A tryptophan lies partway along a beta strand of the target, a prolyl oligopeptidase family protein from Deinococcus, presenting both backbone hydrogen-bonding groups and a broad aromatic ring. A 63-residue minibinder was mutated against this site. All structures here came from models, and every effect on binding was computed from them rather than measured.

Target sequence: MNKARLGMWGHSMGGHITLRAMVVSPDIKAGVVWAGVVGPYDLLFKALPQWGRGDPNDPRARLLATLGRPERNPAAYRAISPNAYLADLRGRPLQLHHATGDTHVPYSLSQSLASSLKAAGQPVTFYTYAGDNHDLSRNLKAALDRSIAFFKTHL

Starting binder: MRVFRRPRGAADDDAIRAFMARRRREALRLAGSPDDAITAVLRVDPERGLLEITFRAYPRRRR

Modelled complex:
């Protein structure tokens, strides 16, 4: 009797969703994140000043309304961030992709996540695309090929 | 959702790549914001030799 195996891919805010889903669900065996919004919430508000603005029904706007600004309550923001629970990955791997020229989501967020995963002893591969953009436009084939190969290996 | 036979070679990889590339192009037409999110869940059923890919788009497409 075989069980289906799940993987998850996400781009930008979808990368945040992917990281959170893997932390909370052991059924997702492997994840790929492109240009992910993957910092802890207090870092995200600092690094992305427009993040959490706009539509008042946006869940990020609700966080500000509920918890206040992260500068006043950094521990609460860290505690609800998936970045605080990387040990719950329990060896399930992540593959990260990010361009150094990304003007929408800073490359440093994926760089920091890769470092935190390594420090927590969790498998991670991090692909960097020098000078490319948020959508990996100059390297799309390579990013897709690496993502497909990763899932073929781990699912 | 799109269902593929589990990838066994370059031609199967090309089909998955083309599908993923199309979704990226769709996202580019809709966004320039970190809130523009697309995810895919990949489900491999090894007994049936199938790969299911289900995309979810998060609403940045209201115009």
């Amino acid at each position: 009797m075989n069980k289906a195996r799940l993987g998850m891919w996400g781009h930008s805010m979808g990368g945040h969703i992917t990281l959170r889903a893997m932390v909370v669900s052991p059924d997702i065996k492997a994840g790929v994140v492109w240009a992910g919004v993957v910092g802890p919430y207090d870092l995200l508000f600092k690094a992305l000043p427009q993040w959490g603005r706009g539509d008042p029904n946006d869940p990020r706007a609700r966080l500000l309304a509920t918890l206040g600004r992260p500068e006043r309550n950094p521990a609460a923001y860290r505690a609800i961030s998936p970045n605080a629970y990387l040990a719950d990955l329990r060896g399930r791997p992540l593959q990260l992709h990010h361009a150094t020229g990304d003007t929408h989501v800073p490359y440093s967020l994926s760089q920091s996540l890769a470092s935190s995963l390594k420090a927590a002893g969790q498998p991670v591969t991090f692909y960097t695309y020098a000078g490319d953009n948020h959508d990996l436009s100059r390297n799309l084939k390579a990013a897709l090929d690496r993502s497909i190969a990763f899932f073929k290996t781990h699912l | 959702m799109r269902v593929f036979r589990r990838p066994r070679g370059a031609a199967d990889d090309d089909a998955i790549r083309a599908f993923m590339a199309r979704r990226r192009r769709e996202a580019l037409r809709l966004a320039g914001s970190p809130d523009d999110a697309i995810t895919a869940v990949l489900r491999v059923d090894p007994e049936r030799g199938l790969l299911e890919i289900t995309f979810r788009a998060y609403p940045r497409r209201r115009r």

That tryptophan was Trp9. The binder's second strand ran beside it, pairing backbone to backbone with target Arg5, Gly7, Trp9 and His11, while the binder's helix lay against target Leu144 and Ile148.

The first candidate changed isoleucine 16 to serine and valine 44 to alanine. Bearing these substitutions, the binder was predicted to bind less strongly than the starting design. Its Ser16 lost the contact with target Ile148, while its Ala44 still touched target Leu155. Both mutations removed hydrophobic bulk, the likely cost.

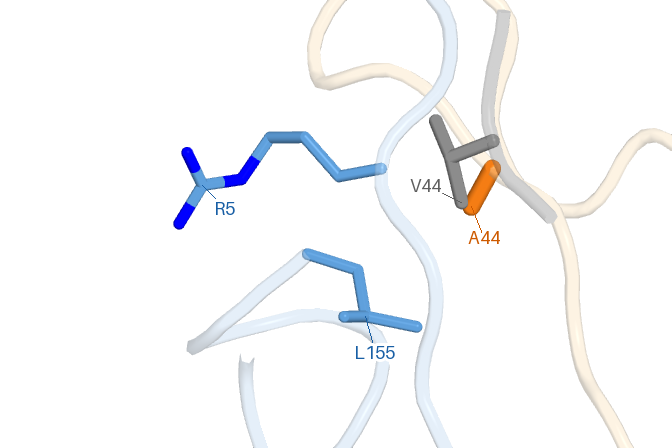
Binder valine 44 (gray) to alanine (orange), with target Arg5 and Leu155 in blue. Each close-up shows one of several predicted models, with close polar atoms joined by dashes; the text goes by what most predictions agree on, which may be fewer bonds.

Next came alanine 21 to methionine and alanine 40 to threonine. In silico, affinity declined sharply relative to the starting design, and no reliable complex emerged. Binder Ala40 had sat against target Trp9, where a branched side chain may not fit, though the methionine could also have been responsible.

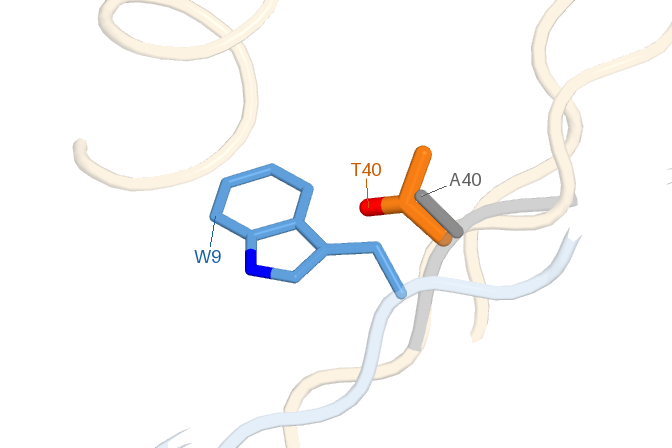
Alanine 40 to threonine, beside target Trp9.

With aspartate 35 to phenylalanine and threonine 39 to glutamate, predicted binding weakened greatly, and the binder's placement became uncertain. Its Thr39 had nestled among target Met8, Gly14 and Ile17, a nonpolar patch that probably accommodates a charge poorly.

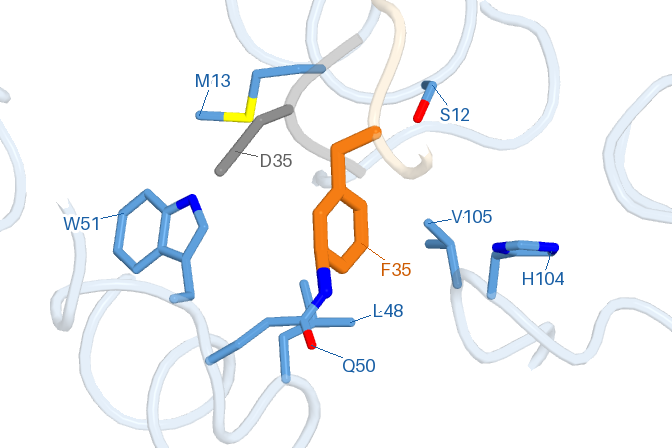
Aspartate 35 to phenylalanine, with target residues including Met13, Trp51 and His104.

Bearing glycine 32 to methionine and leucine 42 to serine, the binder was expected to bind far less strongly and could not be placed reliably. Its Gly32 had made no lasting contact, but its Leu42 had covered target Gly7 and Phe151, which a small polar serine would presumably leave exposed.

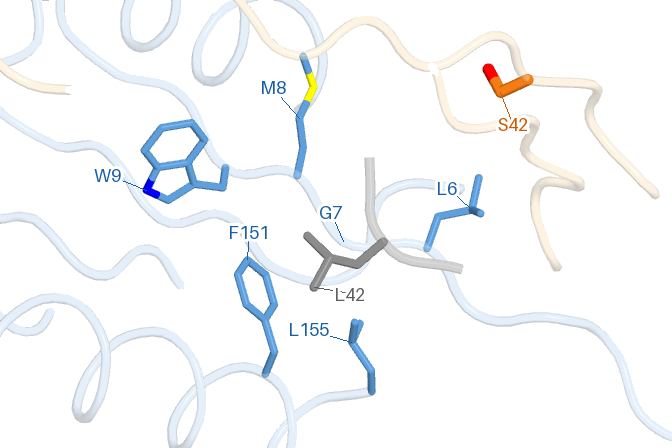
Leucine 42 to serine, overlaid on the earlier pose near target Gly7 and Phe151.

Another candidate combined aspartate 35 to glutamate with leucine 42 to lysine. Computed affinity fell steeply, with no dependable binding arrangement. The first mutation was conservative, so suspicion fell on the lysine, which would bring a charge to the hydrophobic surface of target Phe151.

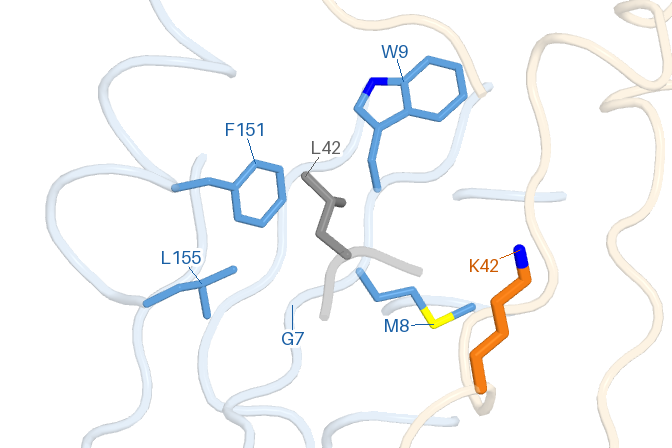
Leucine 42 to lysine, overlaid on the earlier pose near target Gly7 and Phe151.

With proline 7 to serine and aspartate 13 to glutamate, modelled binding weakened. Binder Glu13 preserved the salt bridge to target Lys152, but the serine gave up the proline's contact with that lysine, and binder Leu42 slipped off target Gly7. Lost packing may explain the decline.

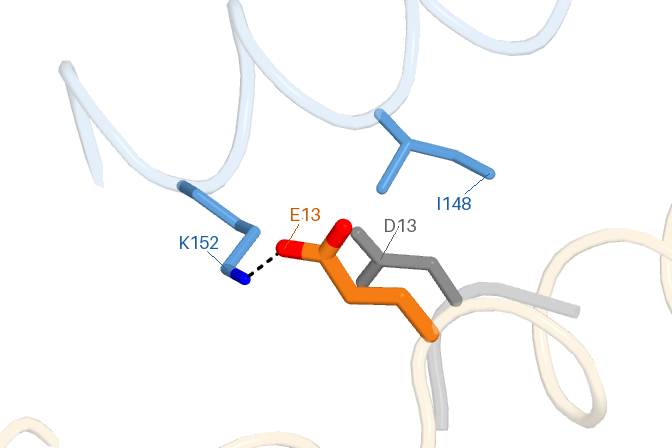
Aspartate 13 to glutamate, with target Ile148 and Lys152.

Bearing glycine 9 to serine and proline 46 to glutamate, the binder was predicted to bind more strongly. Its Pro46 had only grazed target Lys3, whereas the glutamate formed a salt bridge with target Arg5. That pairing plausibly helped, although the serine, which made no stable contact, was not tested separately. This became the best design so far, and both mutations were carried forward.

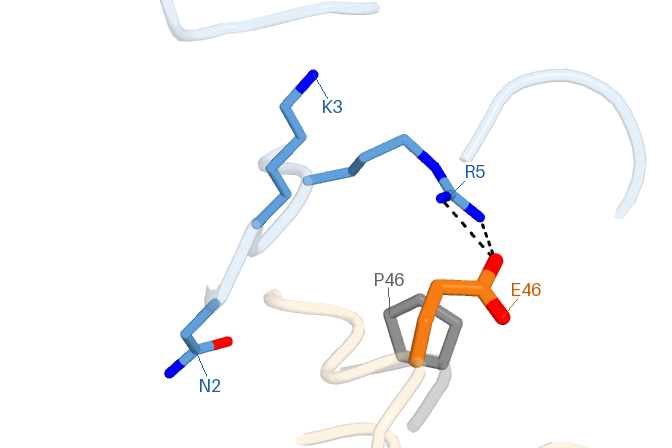
Proline 46 to glutamate, with target Asn2, Lys3 and Arg5.

The next candidate changed aspartate 45 to tyrosine and glutamate 47 to valine. In silico, its affinity dropped far below that of the best design so far, and its position was unresolved. The two acids had touched only target Asn2, too little to explain so large a loss.

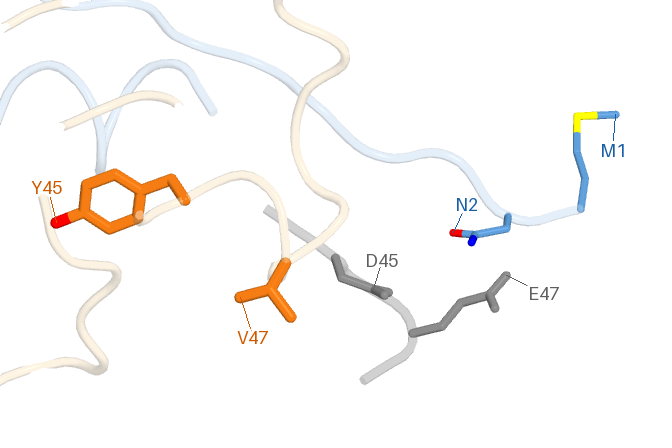
Aspartate 45 to tyrosine and glutamate 47 to valine, overlaid on the earlier pose near target Met1 and Asn2.

With aspartate 13 to glutamate and glutamate 47 to isoleucine, predicted binding weakened severely, leaving no trustworthy complex. Binder Glu13 had earlier kept its bridge to target Lys152, so the hydrophobic replacement beside target Asn2 seemed the likelier cause.

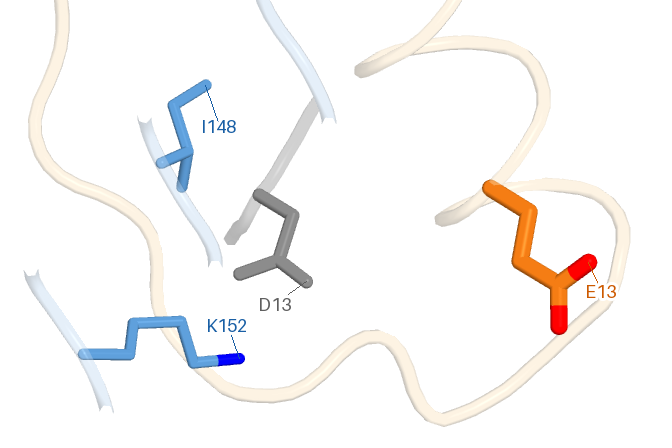
Aspartate 13 to glutamate, overlaid on the earlier pose near target Ile148 and Lys152.

Bearing threonine 39 to leucine and glutamate 47 to leucine, the binder was computed to bind much less strongly, with no settled orientation. Leucine may have crowded the space beside target Gly14 and Ile17, but binder Glu47 was also lost again, and the two effects could not be separated.

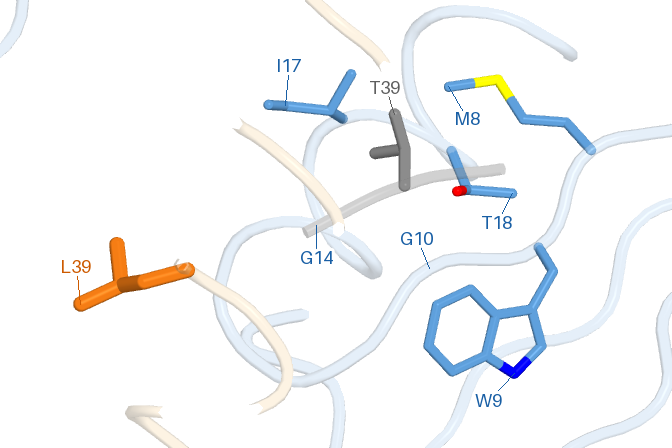
Threonine 39 to leucine, overlaid on the earlier pose near target Met8, Gly14 and Ile17.

Then came arginine 24 to tyrosine and arginine 29 to glutamate. In silico, affinity improved greatly over the best design so far. Binder Arg24 had lain against target Trp9 and Trp34 and formed a salt bridge with target Asp135. The tyrosine gave up that bridge but kept both tryptophan contacts and a hydrogen bond to the aspartate's backbone. It also reached target Leu140 and hydrogen-bonded to target His11. A ring tipped with a hydroxyl seems well suited to this aromatic, partly polar pocket. Binder Glu29 made no persistent contact, and both mutations were kept.

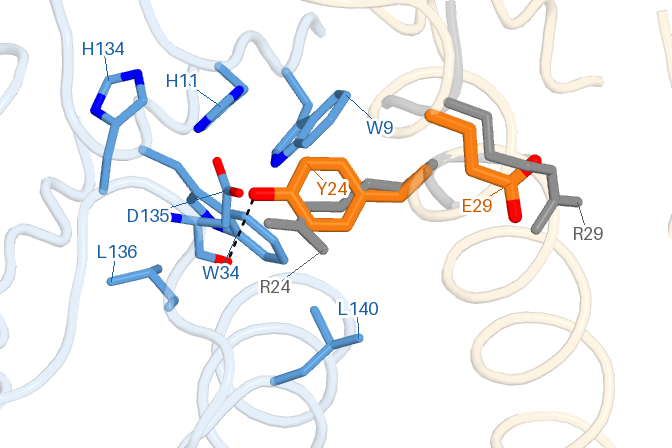
Arginine 24 to tyrosine and arginine 29 to glutamate, with target Trp9, His11, Trp34, Asp135 and Leu140.

With tyrosine 24 to leucine and isoleucine 38 to glutamine, modelled binding weakened greatly. The leucine still touched target Trp9 and Trp34 but lost the tyrosine's hydrogen bonds and its reach to target Leu140. Binder Gln38 added a hydrogen bond to target His11, apparently too little to compensate.

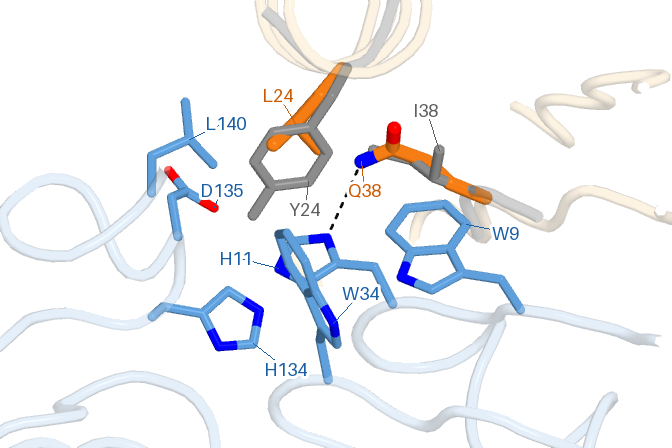
Tyrosine 24 to leucine and isoleucine 38 to glutamine, with target Trp9, His11 and Trp34.

Bearing aspartate 13 to asparagine and isoleucine 38 to proline, the binder was predicted to bind about as strongly as before. Its Asn13 traded the salt bridge to target Lys152 for a hydrogen bond. Its Pro38 still touched target Trp9 and kept the backbone bond to target His11, presumably through its carbonyl, since proline has no amide hydrogen. Neither mutation was retained.

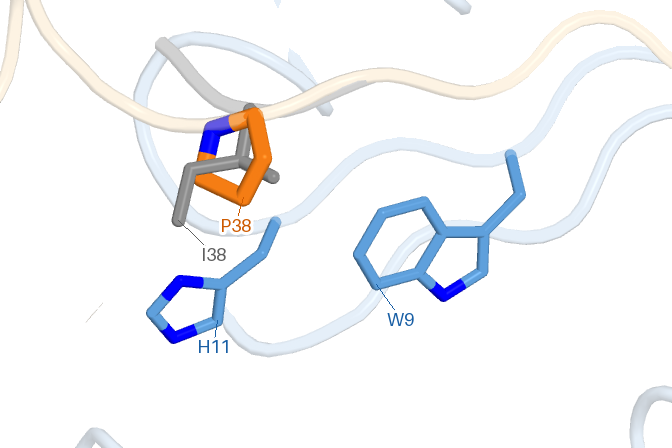
Isoleucine 38 to proline, with target Trp9 and His11.

Another candidate paired arginine 17 to tyrosine with proline 34 to threonine. Its computed affinity was on par with the best design so far, which stayed in place. Removing the arginine cost a salt bridge to target Asp145 but relieved a like-charge approach to target Lys141, perhaps an even trade. The threonine, like the proline, rested against target His104 and Val105.

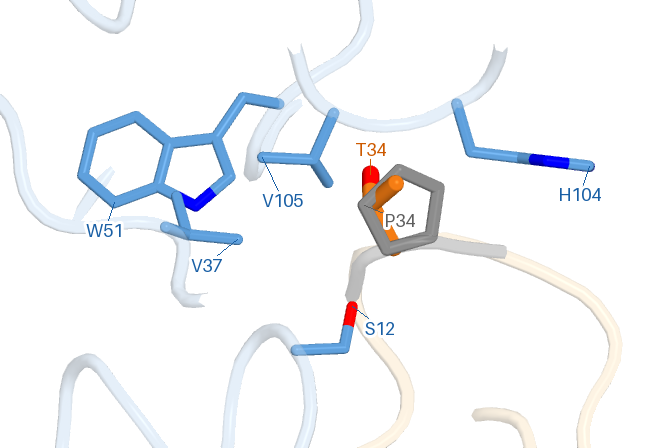
Proline 34 to threonine, with target Ser12, His104 and Val105.

With leucine 42 to glutamate and valine 44 to threonine, predicted binding weakened drastically, and no convincing complex formed. Both mutations put polar groups where the binder had met target Phe151 and Leu155, probably spoiling the hydrophobic packing alongside the paired strands.

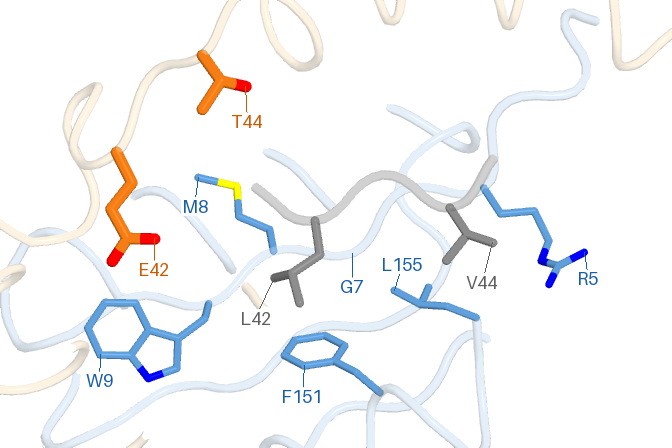
Leucine 42 to glutamate and valine 44 to threonine, overlaid on the earlier pose near target Phe151 and Leu155.

Bearing arginine 43 to asparagine and phenylalanine 55 to glutamine, the binder was expected to bind far less strongly, and its location was in doubt. Its Arg43 had leaned on target Leu6 and its Phe55 on target Trp9. Smaller polar side chains would likely cover those surfaces poorly.

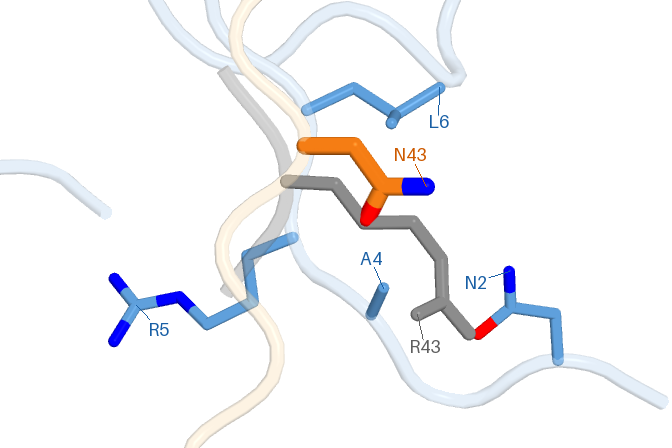
Arginine 43 to asparagine, with target Ala4, Arg5 and Leu6.

Next were arginine 8 to leucine and arginine 22 to glutamate. In silico, affinity improved over the best design so far, and both mutations were kept. Neither position held a contact before or after, so direct interactions did not explain the gain. Elsewhere, the backbones of binder Ala11 and Pro34 gained hydrogen bonds to target Lys152 and His134, respectively, while other contacts disappeared.

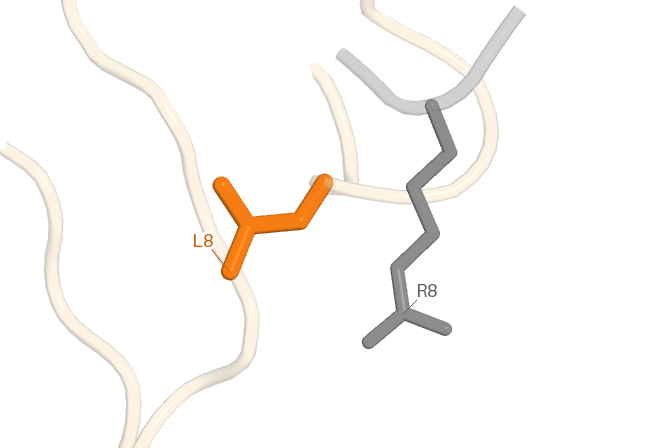
Arginine 8 to leucine, with the old binder overlaid on the new pose and no target residue near enough to draw.

With alanine 21 to glutamate and alanine 37 to tyrosine, modelled binding weakened. The glutamate reached target Leu140 and Leu144, and the tyrosine reached target Ile17, but binder Pro34 lost its hold on target His104 and His134. A charge against leucines, or a displaced loop, may have outweighed the added contact.

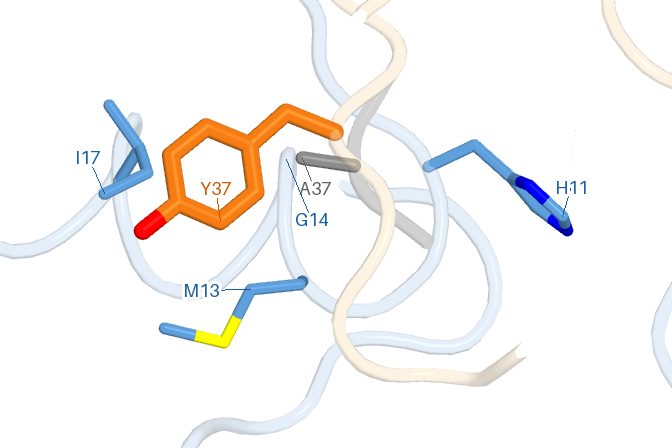
Alanine 37 to tyrosine, with target Met13, Gly14 and Ile17.

The best design overall carried arginine 8 to leucine, glycine 9 to serine, arginine 22 to glutamate, arginine 24 to tyrosine, arginine 29 to glutamate and proline 46 to glutamate. It was predicted to bind far more strongly than the starting design, through a confidently modelled interface.

Final binder: MRVFRRPLSAADDDAIRAFMAERYREALELAGSPDDAITAVLRVDEERGLLEITFRAYPRRRR

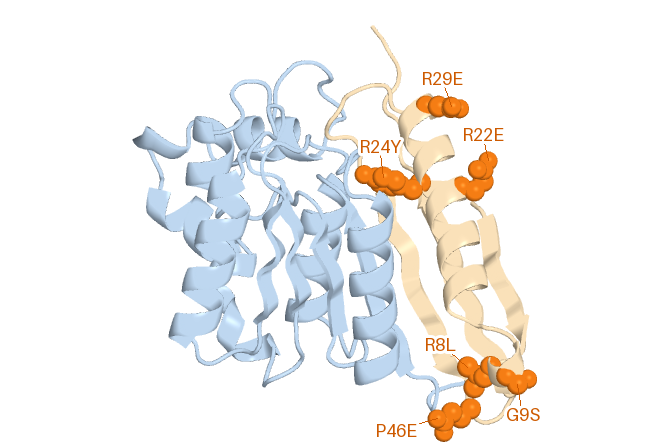
The final complex, with the target pale blue, the binder pale orange and the mutated side chains as orange spheres.

For this target, the predictions favored a binder strand whose positions 38, 40, 42 and 44 pair with the target's backbone. Along it they favored small residues at 39 and 40, leucine at 42 against target Phe151, and valine at 44 against target Leu155. Around target Trp9 they favored aromatic side chains: binder Phe55, and especially binder Tyr24, which combined ring packing with hydrogen bonds. Binder Ile16 supplied hydrophobic cover for target Ile148. At the edges, the models favored an acid at binder position 46 facing target Arg5, and aspartate or asparagine at 13 facing target Lys152.

The predictions argued against polar or charged residues at binder position 42, larger ones at 39 or 40, and hydrophobic replacements for binder Glu47. Two gains also replaced noncontacting arginines, hinting that less positive charge on the binder may help. Because every candidate changed two residues, each of these preferences remains an inference.